Edits to a minibinder against a phasin domain-containing protein

The target is a phasin domain-containing protein from Pseudomonadota.

Target sequence: MATQGFEIPTEFRDFADKSVDQARNAFGSFLSGAVKTSEQLQSTGVNVQSTVHAAVLKGIDHAQTNANATFDFTQKLVRARDLREAFEIQSEYVKSQFAALQAQAKDYGALAQKAAH

Starting binder sequence: DLYEMYKLNGSIIISLLRAFKFLVDVVGDDDDDVDDLVSIASAMYKHGPSESSFSALEKKFDDDDDDDDPVSALKKFFFVLFILYIFRYKAINQ

The predicted pose of the binder on its target:
Amino acid sequence: MATQGFEIPTEFRDFADKSVDQARNAFGSFLSGAVKTSEQLQSTGVNVQSTVHAAVLKGIDHAQTNANATFDFTQKLVRARDLREAFEIQSEYVKSQFAALQAQAKDYGALAQKAAH
Amino acid sequence: DLYEMYKLNGSIIISLLRAFKFLVDVVGDDDDDVDDLVSIASAMYKHGPSESSFSALEKKFDDDDDDDDPVSALKKFFFVLFILYIFRYKAINQ
């Protein structure tokens, strides 16, 4: 007989929401630092820097998008009421991340073609 | 098919932890707790969670400095993922 109605305790849900919000802020701080470092390197005046800089900024934007989706996924998992709902949320996340990866690879392909030869 | 979905969940956690370790290494923070979290996740993936898995997680969380440090905030996030992983494993095996 399968157990039904398994739920995450309310105290853990509140802790999880706070922890995800803190992680979102922490990741944003890392990305802000990465942007500042990229801008400082750009000021060194090397021509390779302009093409590399564009790729780095695009990668930072993709990292922001992927991280936010992951944090949202975790908060949805915390609220899932049973195993079926949890696995549906996981399947949607995997599907969306695969689609995002394909779109992100296409963006880099387009950037590489513009920069090629 | 529940077991395959559970294993996919574990793979997601391991991939996220490896990305987190890369980030910590890039910022130059020498925090070996992240390496321990990767080891715990790998063990749970291979053998399933155990009493020792839960004890190892409690030790890492209880020993951490709980201020506004960005690395500590990300470690808390992974504690949430580990707890959710353990709860789903127990539900599958009941």

All structures and binding outcomes here are computed predictions, not measurements.

Trial 1. Does p.Asn9Ser + p.Leu84Ala + p.Arg88Asp make the binder–target association less stable? Prediction: Yes, far less stable than with the starting design, which remains the current lead. In that design, binder Asn9 hydrogen-bonds to target Gln90, binder Leu84 nestles among target Ile8, Phe12, Leu77 and Val78, and binder Arg88 hydrogen-bonds to the backbone of target Leu77. The variant has no reliably modelled placement. All three side chains shrink, and alanine probably leaves a hydrophobic pocket unfilled, but the effects cannot be separated.

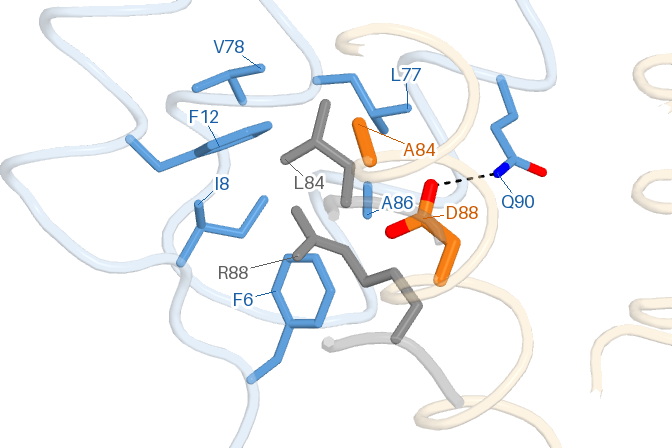
Binder edits p.Arg88Asp + p.Leu84Ala with target Ile8, Phe12, Leu77 and Val78, showing old side chains in gray, new ones in orange and target residues in blue. Each close-up shows one of several predicted models, with close polar atoms joined by dashes; the description keeps to bonds found in a majority of the models.

Trial 2. Would p.Ala73Leu + p.Phe77Ile + p.Val80His leave the binder binding any differently from the current lead? Prediction: Yes, far more weakly, so the edits are discarded. In the lead's fourth helix, Ala73 meets target Gln22, Phe77 spans target Val20, Ala23, Phe71 and Thr74, and Val80 rests on target Phe12, Phe15 and Ala16. No trustworthy complex emerges for the variant. Crowding by leucine, loss of the broad ring or a polar histidine on an oily surface could each contribute.

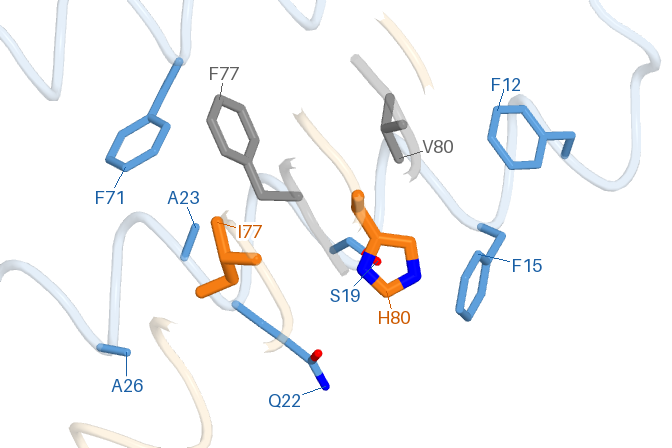
Binder edits p.Phe77Ile + p.Val80His with target Phe12, Phe15, Ala23 and Phe71.

Trial 3. Would dropping p.Leu2Ile + p.Phe87Leu from consideration mean missing a better binder? Prediction: No, it binds about the same, and the current lead stands. Binder Ile2 lies against target Phe87 just as leucine does. Binder Phe87 rests on target Ile8 and Pro9, whereas its leucine replacement only grazes target Phe6 and Ile8. This suggests that the ring's contact with the target's N-terminal loop is dispensable.

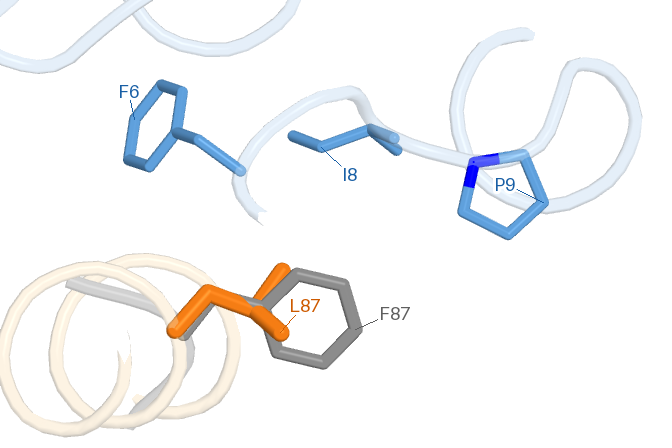
Binder edit p.Phe87Leu with target Phe6, Ile8 and Pro9.

Trial 4. Is the association less stable with p.Ile12Trp + p.Phe61Asp? Prediction: Yes, much less stable, and neither edit is kept. In the current lead, Ile12 of the first helix fits against target Gln90 and Tyr93, while Phe61, in a binder loop, covers target Phe15. The variant cannot be placed with confidence. Tryptophan may be too bulky for its site, or aspartate may be a poor partner for an aromatic ring, or both.

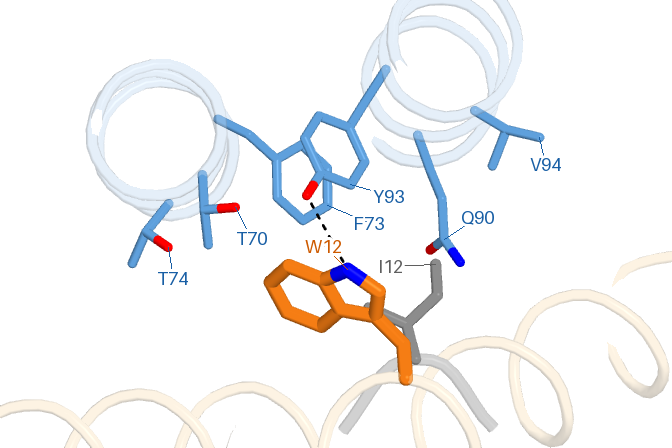
Binder edit p.Ile12Trp with target Phe73, Gln90, Tyr93 and Val94.

Trial 5. Does p.Val27Gln + p.Leu74Gln change how the binder holds the target? Prediction: Yes, it binds more weakly, so the current lead is unchanged. Binder Gln27 keeps valine's contact with target Phe30. Binder Leu74 touches target Ala23 and Phe30, whereas Gln74 touches target Ala23 and Phe27 and hydrogen-bonds to the Ala23 backbone. Binder Pro70 also loses target Phe30. One new hydrogen bond apparently does not repay the cost of placing polar amides against this aromatic patch.

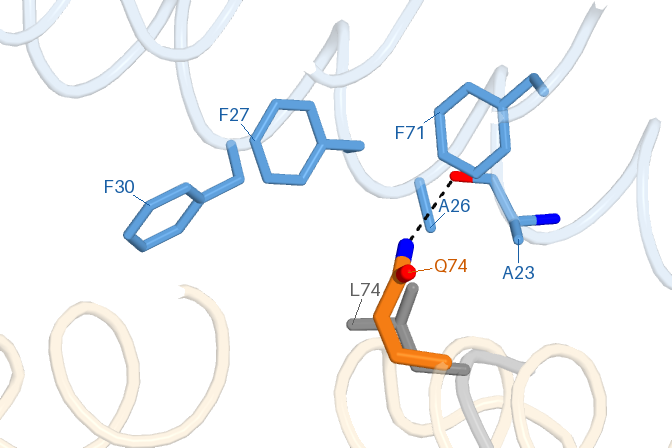
Binder edit p.Leu74Gln with target Ala23, Phe27 and Phe30.

Trial 6. Would passing over p.Leu74Phe + p.Leu81Met forfeit a better binder? Prediction: No, binding is about the same, and the edits are not carried forward. Binder Phe74 keeps target Ala23 and trades target Phe30 for Ala26 and Phe27, while binder Pro70 loses target Ala26. Binder Met81 sits on target Thr74 as leucine does. Both replacements remain hydrophobic, which may explain why contacts can shift at little cost.

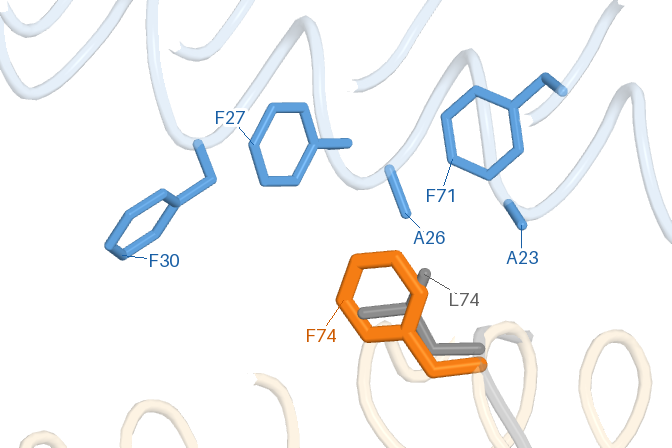
Binder edit p.Leu74Phe with target Ala23, Ala26, Phe27 and Phe30.

Trial 7. Does p.Met5Arg + p.Leu8Glu destabilize the association? Prediction: No, stability is about the same, and the current lead stays. Binder Arg5 preserves methionine's contact with target Phe87 and the bond from its own backbone to target Gln90, and adds a hydrogen bond to the target Phe87 backbone. Binder position 8 exchanges contact with target Val94 for a hydrogen bond to target Gln90, which binder Arg88 now also bonds. Charges seem acceptable here, perhaps because polar partners are within reach.

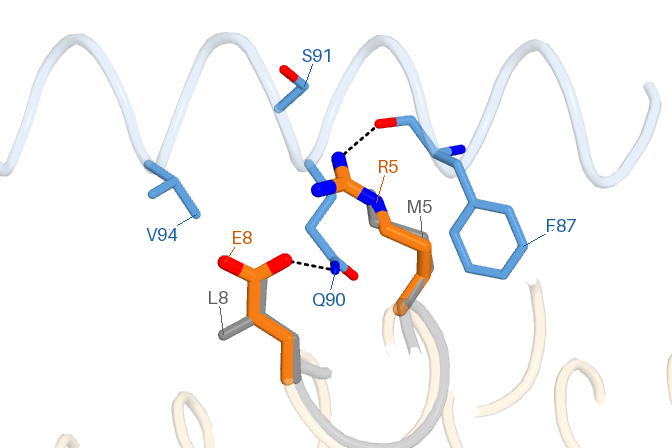
Binder edits p.Met5Arg + p.Leu8Glu with target Phe87, Gln90 and Val94.

Trial 8. Would binding differ from the current lead's with p.Met5Arg + p.Val71Leu + p.Phe77Leu? Prediction: Yes, it is weaker, and the set is left behind. Binder Arg5 keeps methionine's contacts. Binder Leu71 loses valine's faint touch on target Phe30, and binder Pro70 and Leu74 lose that ring too. Binder Leu77 still reaches target Val20, Phe71 and Thr74, but not Ala23. Since Arg5 is tolerated in trial 7, thinner packing along the binder's fourth helix is the likelier cause.

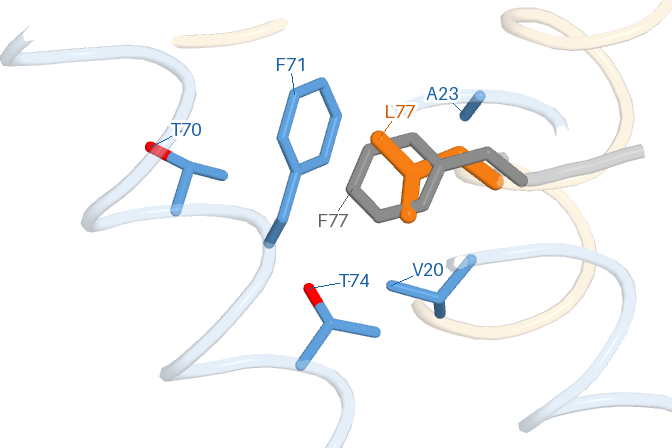
Binder edit p.Phe77Leu with target Val20, Ala23, Phe71 and Thr74.

Trial 9. Would leaving out p.Leu16Met + p.Leu84Ala mean overlooking a better binder? Prediction: No, binding declines sharply, and the current lead holds. Its Leu16 rests on target Thr70, and its Leu84 fills the pocket lined by target Ile8, Phe12, Leu77 and Val78. The variant finds no dependable binding position. Methionine is a mild substitute for leucine, and Ala84 also appears in trial 1, so an emptied pocket is the main suspect, though that edit is never tested alone.

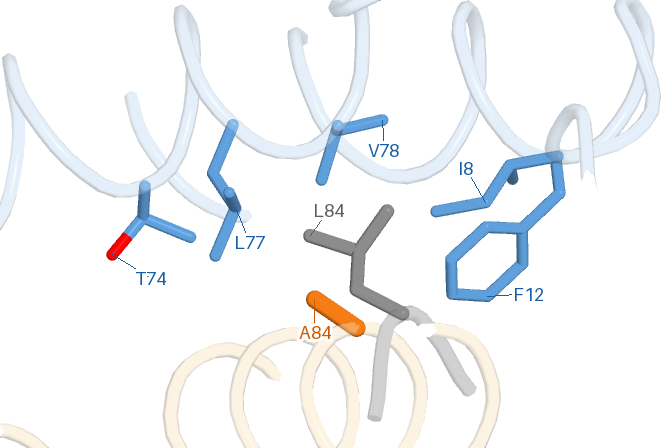
Binder edit p.Leu84Ala with target Ile8, Phe12, Leu77 and Val78.

Trial 10. Does p.Leu23Lys + p.Arg88Asn make the complex less stable? Prediction: Yes, far less stable, so both edits are discarded. In the current lead, Leu23 lies against target Phe27 and Phe30, while Arg88 touches target Leu83 and Ala86 and bonds to the target Leu77 backbone. The variant's placement is too uncertain to read contacts from. Burying lysine's charge against aromatic rings is probably costly, and asparagine may be too short to cover arginine's site.

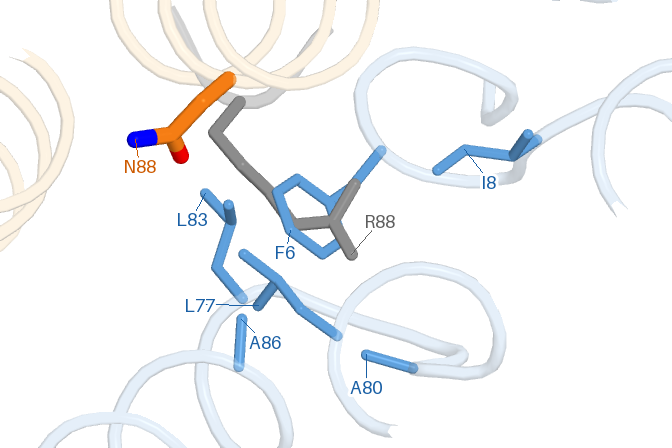
Binder edit p.Arg88Asn with target Leu77, Leu83 and Ala86.

Trial 11. Would p.Phe77His + p.Leu81Ser alter binding relative to the current lead? Prediction: Yes, it becomes much weaker, and the lead is retained. Binder Phe77 and Leu81, a helical turn apart, both press on target Thr74, with Phe77 also covering target Val20, Ala23 and Phe71. No convincing complex forms once both become smaller and more polar. Along with trials 2 and 8, this hints that binder position 77 needs a large nonpolar ring, although other edits accompany every change there.

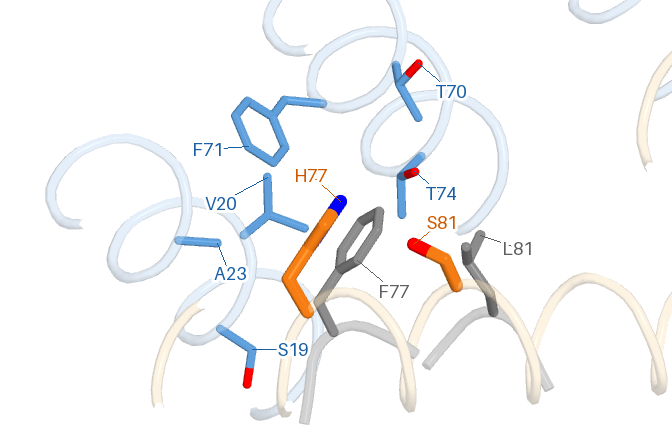
Binder edits p.Phe77His + p.Leu81Ser with target Val20, Ala23, Phe71 and Thr74.

Trial 12. Would dropping p.Met5Arg + p.Asn9Phe mean missing a better binder? Prediction: Yes, it binds better and becomes the current lead. Binder Phe9 gives up asparagine's hydrogen bond to target Gln90 and settles against target Phe73 and Leu77, while binder Arg5 keeps methionine's contacts. Binder Arg88 gains a hydrogen bond to target Gln90, and binder Phe87 reaches target Glu7. Arg5 brings no gain in its earlier combinations, so the newly covered hydrophobic surface is a plausible, though not isolated, explanation.

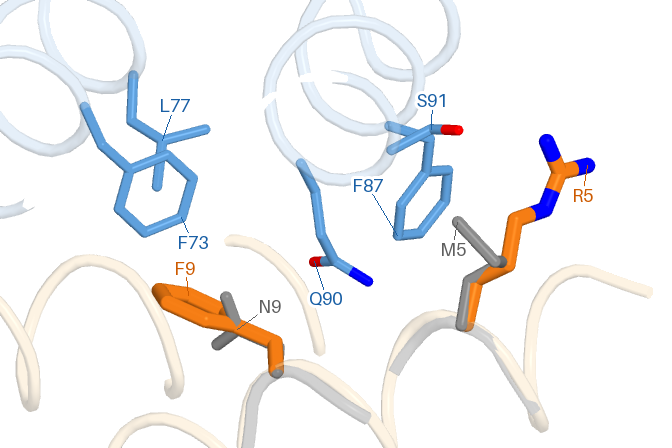
Binder edits p.Met5Arg + p.Asn9Phe with target Phe73, Leu77, Phe87 and Gln90.

Trial 13. Is the association less stable with p.Leu81His + p.Ala91Glu + p.Ile92Gly? Prediction: Yes, far less stable, and none of these edits is kept. In the current lead, Leu81 meets target Thr74, Ala91 tucks against target Phe6 and Leu83, and Ile92 brushes target Leu83 and Phe87. The variant has no reliable placement. Histidine and glutamate bring polarity to snug nonpolar contacts, and glycine may loosen the end of the helix. Any of these could be responsible.

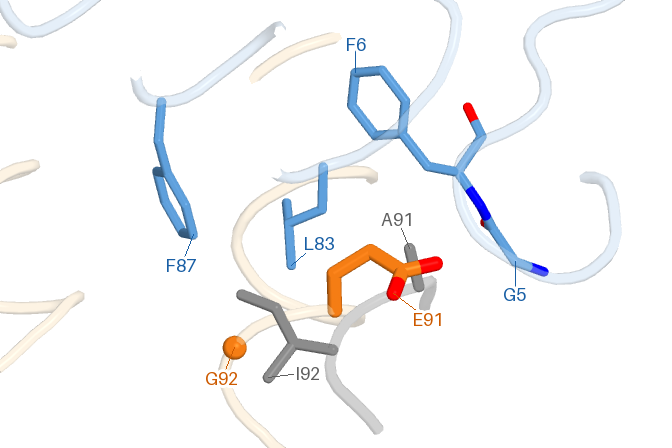
Binder edits p.Ala91Glu + p.Ile92Gly with target Gly5, Phe6, Leu83 and Phe87.

Trial 14. Would p.Lys76Met + p.Phe79Tyr leave the binder binding any differently? Prediction: No, essentially no differently, so the current lead stays. Binder Lys76 only skims target Ser19 and Gln22, whereas Met76 leans on target Phe15. Binder Tyr79 meets that same ring, as phenylalanine does. These positions probably lie at the rim of the interface, where an extra contact or hydroxyl group matters little.

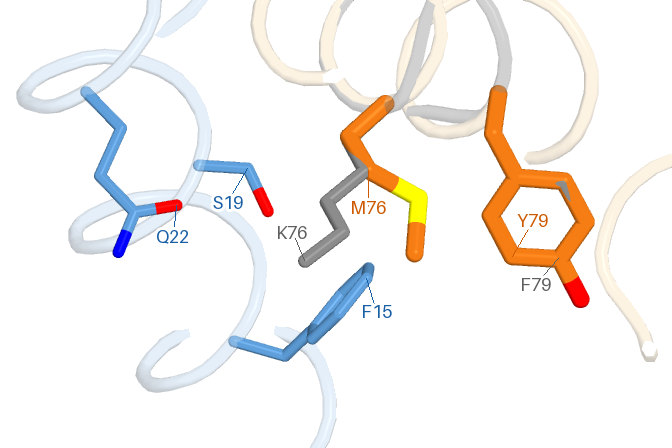
Binder edits p.Lys76Met + p.Phe79Tyr with target Phe15, Ser19 and Gln22.

Trial 15. Would setting aside p.Ile92Glu + p.Gln94Arg forfeit a better binder? Prediction: No, binding declines, and the current lead stands. Binder Glu92 keeps isoleucine's light touch on target Leu83 but not on target Phe87, and binder Arg94 loses glutamine's faint contact with target Met1. Meanwhile, binder Lys76 gains contact with target Phe15 and a hydrogen bond to target Gln22. A charge beside hydrophobic residues may be unwelcome, but these small contact changes do not clearly explain the decline.

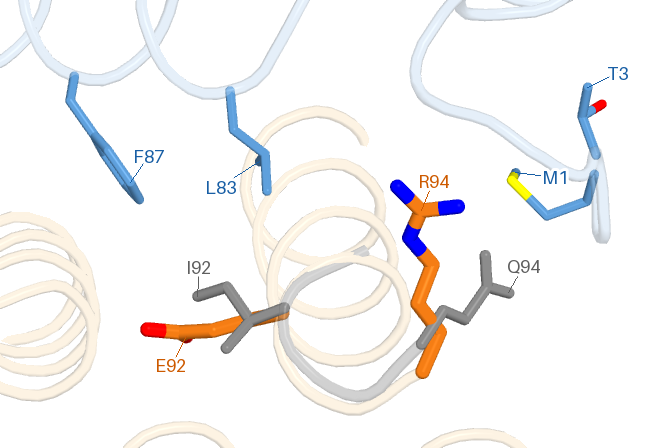
Binder edits p.Ile92Glu + p.Gln94Arg with target Met1, Leu83 and Phe87.

Trial 16. Does p.Leu8Phe + p.Phe87Ser + p.Arg88Glu destabilize the complex? Prediction: No, stability is about the same, and the edits are not adopted. Binder Phe8 firms up leucine's weak contact with target Val94. Binder Ser87 keeps target Phe6 but loses Glu7 and Ile8. Binder Glu88 still touches target Phe6, Leu83 and Phe87, while losing target Leu77 and the hydrogen bond to target Gln90. Gains may offset losses, but neither the ring at binder position 87 nor the positive charge at 88 appears essential.

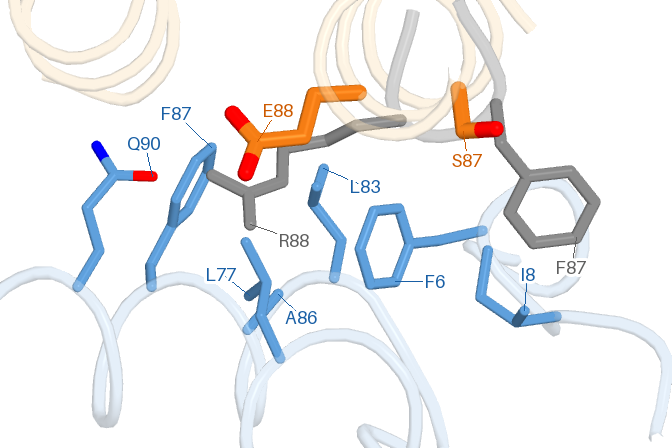
Binder edits p.Arg88Glu + p.Phe87Ser with target Phe6, Ile8, Leu83, Phe87 and Gln90.

Trial 17. Does p.Leu8Glu + p.Arg88Met + p.Gln94Asn change binding relative to the current lead? Prediction: Yes, it binds more strongly and takes over as the lead. Binder Glu8 hydrogen-bonds to target Gln90 and rests on target Val94, both of which leucine only grazes. Binder Met88 keeps target Phe6 and Phe87 but gives up arginine's other contacts, including the Gln90 bond. Binder Asn94 meets target Gln4 instead of brushing Met1. Glutamate may satisfy Gln90 while uncharged methionine suits the rings, though no single edit can be credited.

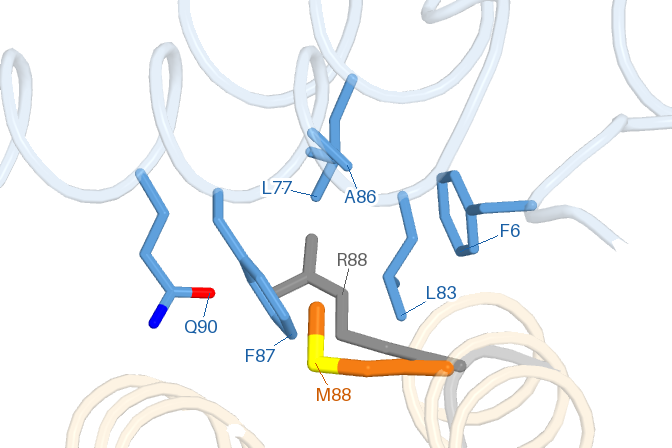
Binder edit p.Arg88Met with target Phe6, Leu83, Phe87 and Gln90.

Trial 18. Would omitting p.Leu23Phe + p.Val38Leu mean missing a better binder? Prediction: Yes, it binds better and becomes the current lead. Binder Phe23 meets target Phe27 and Phe30 as leucine does, perhaps fitting them better with its broad ring. Nearby, binder Ala73 shifts from target Gln22 to Ala23, and binder Leu74 moves from target Ala23 and Phe30 to Phe71. Position 38, in the binder's second helix, makes no lasting target contact as valine or leucine, but could contribute through the binder's fold.

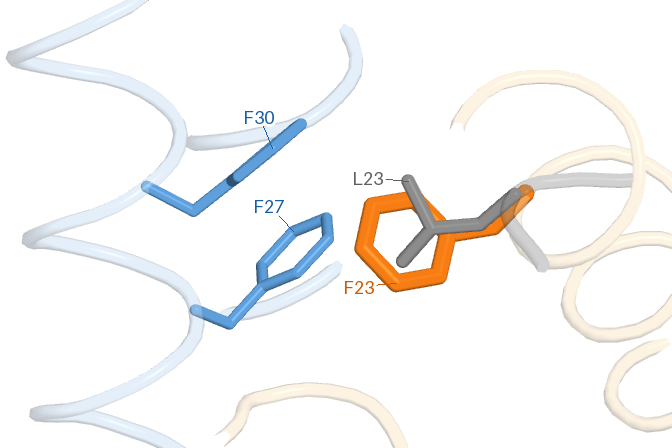
Binder edit p.Leu23Phe with target Phe27 and Phe30.

Trial 19. Does p.Asp65Ile + p.Phe87Tyr make the association less stable? Prediction: No, stability is about the same, and the current lead remains. Position 65, in a binder loop, has no lasting target contact before or after. Binder Tyr87 lies on target Phe6, Ile8 and Pro9 just as phenylalanine does, so the added hydroxyl seems to make little difference.

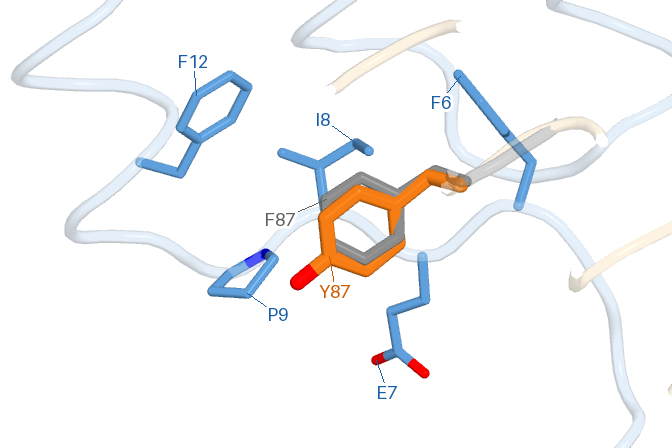
Binder edit p.Phe87Tyr with target Phe6, Ile8 and Pro9.

The best design overall comes from trial 18 and carries p.Met5Arg + p.Leu8Glu + p.Asn9Phe + p.Leu23Phe + p.Val38Leu + p.Arg88Met + p.Gln94Asn. It is predicted to bind far better than the starting design, with a confidently modelled interface.

Final binder sequence: DLYERYKEFGSIIISLLRAFKFFVDVVGDDDDDVDDLLSIASAMYKHGPSESSFSALEKKFDDDDDDDDPVSALKKFFFVLFILYIFMYKAINN

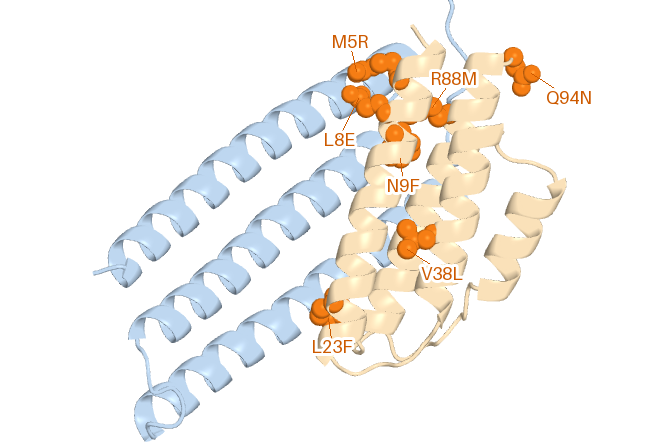
The whole final complex, with the target in pale blue, the binder in pale orange and side chains that differ from the start as orange spheres.

For this target, the predictions favor a largely hydrophobic face built from the binder's first and fourth helices, although the grouped edits make each position's role an inference. On the fourth helix, they favor Phe77 against target Val20, Phe71 and Thr74, a compact nonpolar residue at 80 against target Phe12 and Phe15, and leucine or methionine at 81. Binder Leu84 fills the pocket of target Ile8, Phe12, Leu77 and Val78, with a hydrophobic residue at binder position 74, methionine at 88 and a small alanine at 91 completing the face.

On the first helix, the predictions favor aromatic rings at 9, facing target Phe73 and Leu77, and at 23, facing target Phe27 and Phe30, along with moderately sized Ile12 and Val27. Polar groups fit where they find partners, as binder Glu8 does with target Gln90 and binder Arg5 with the target Phe87 backbone. Binder position 87 accepts varied side chains.

The predictions disfavor combinations that shrink binder Phe77 or Leu84, put tryptophan at 12 or a short polar side chain at 88, or bring polar or charged groups to the nonpolar contacts at binder positions 23, 27, 61, 74, 80, 81, 91 and 92.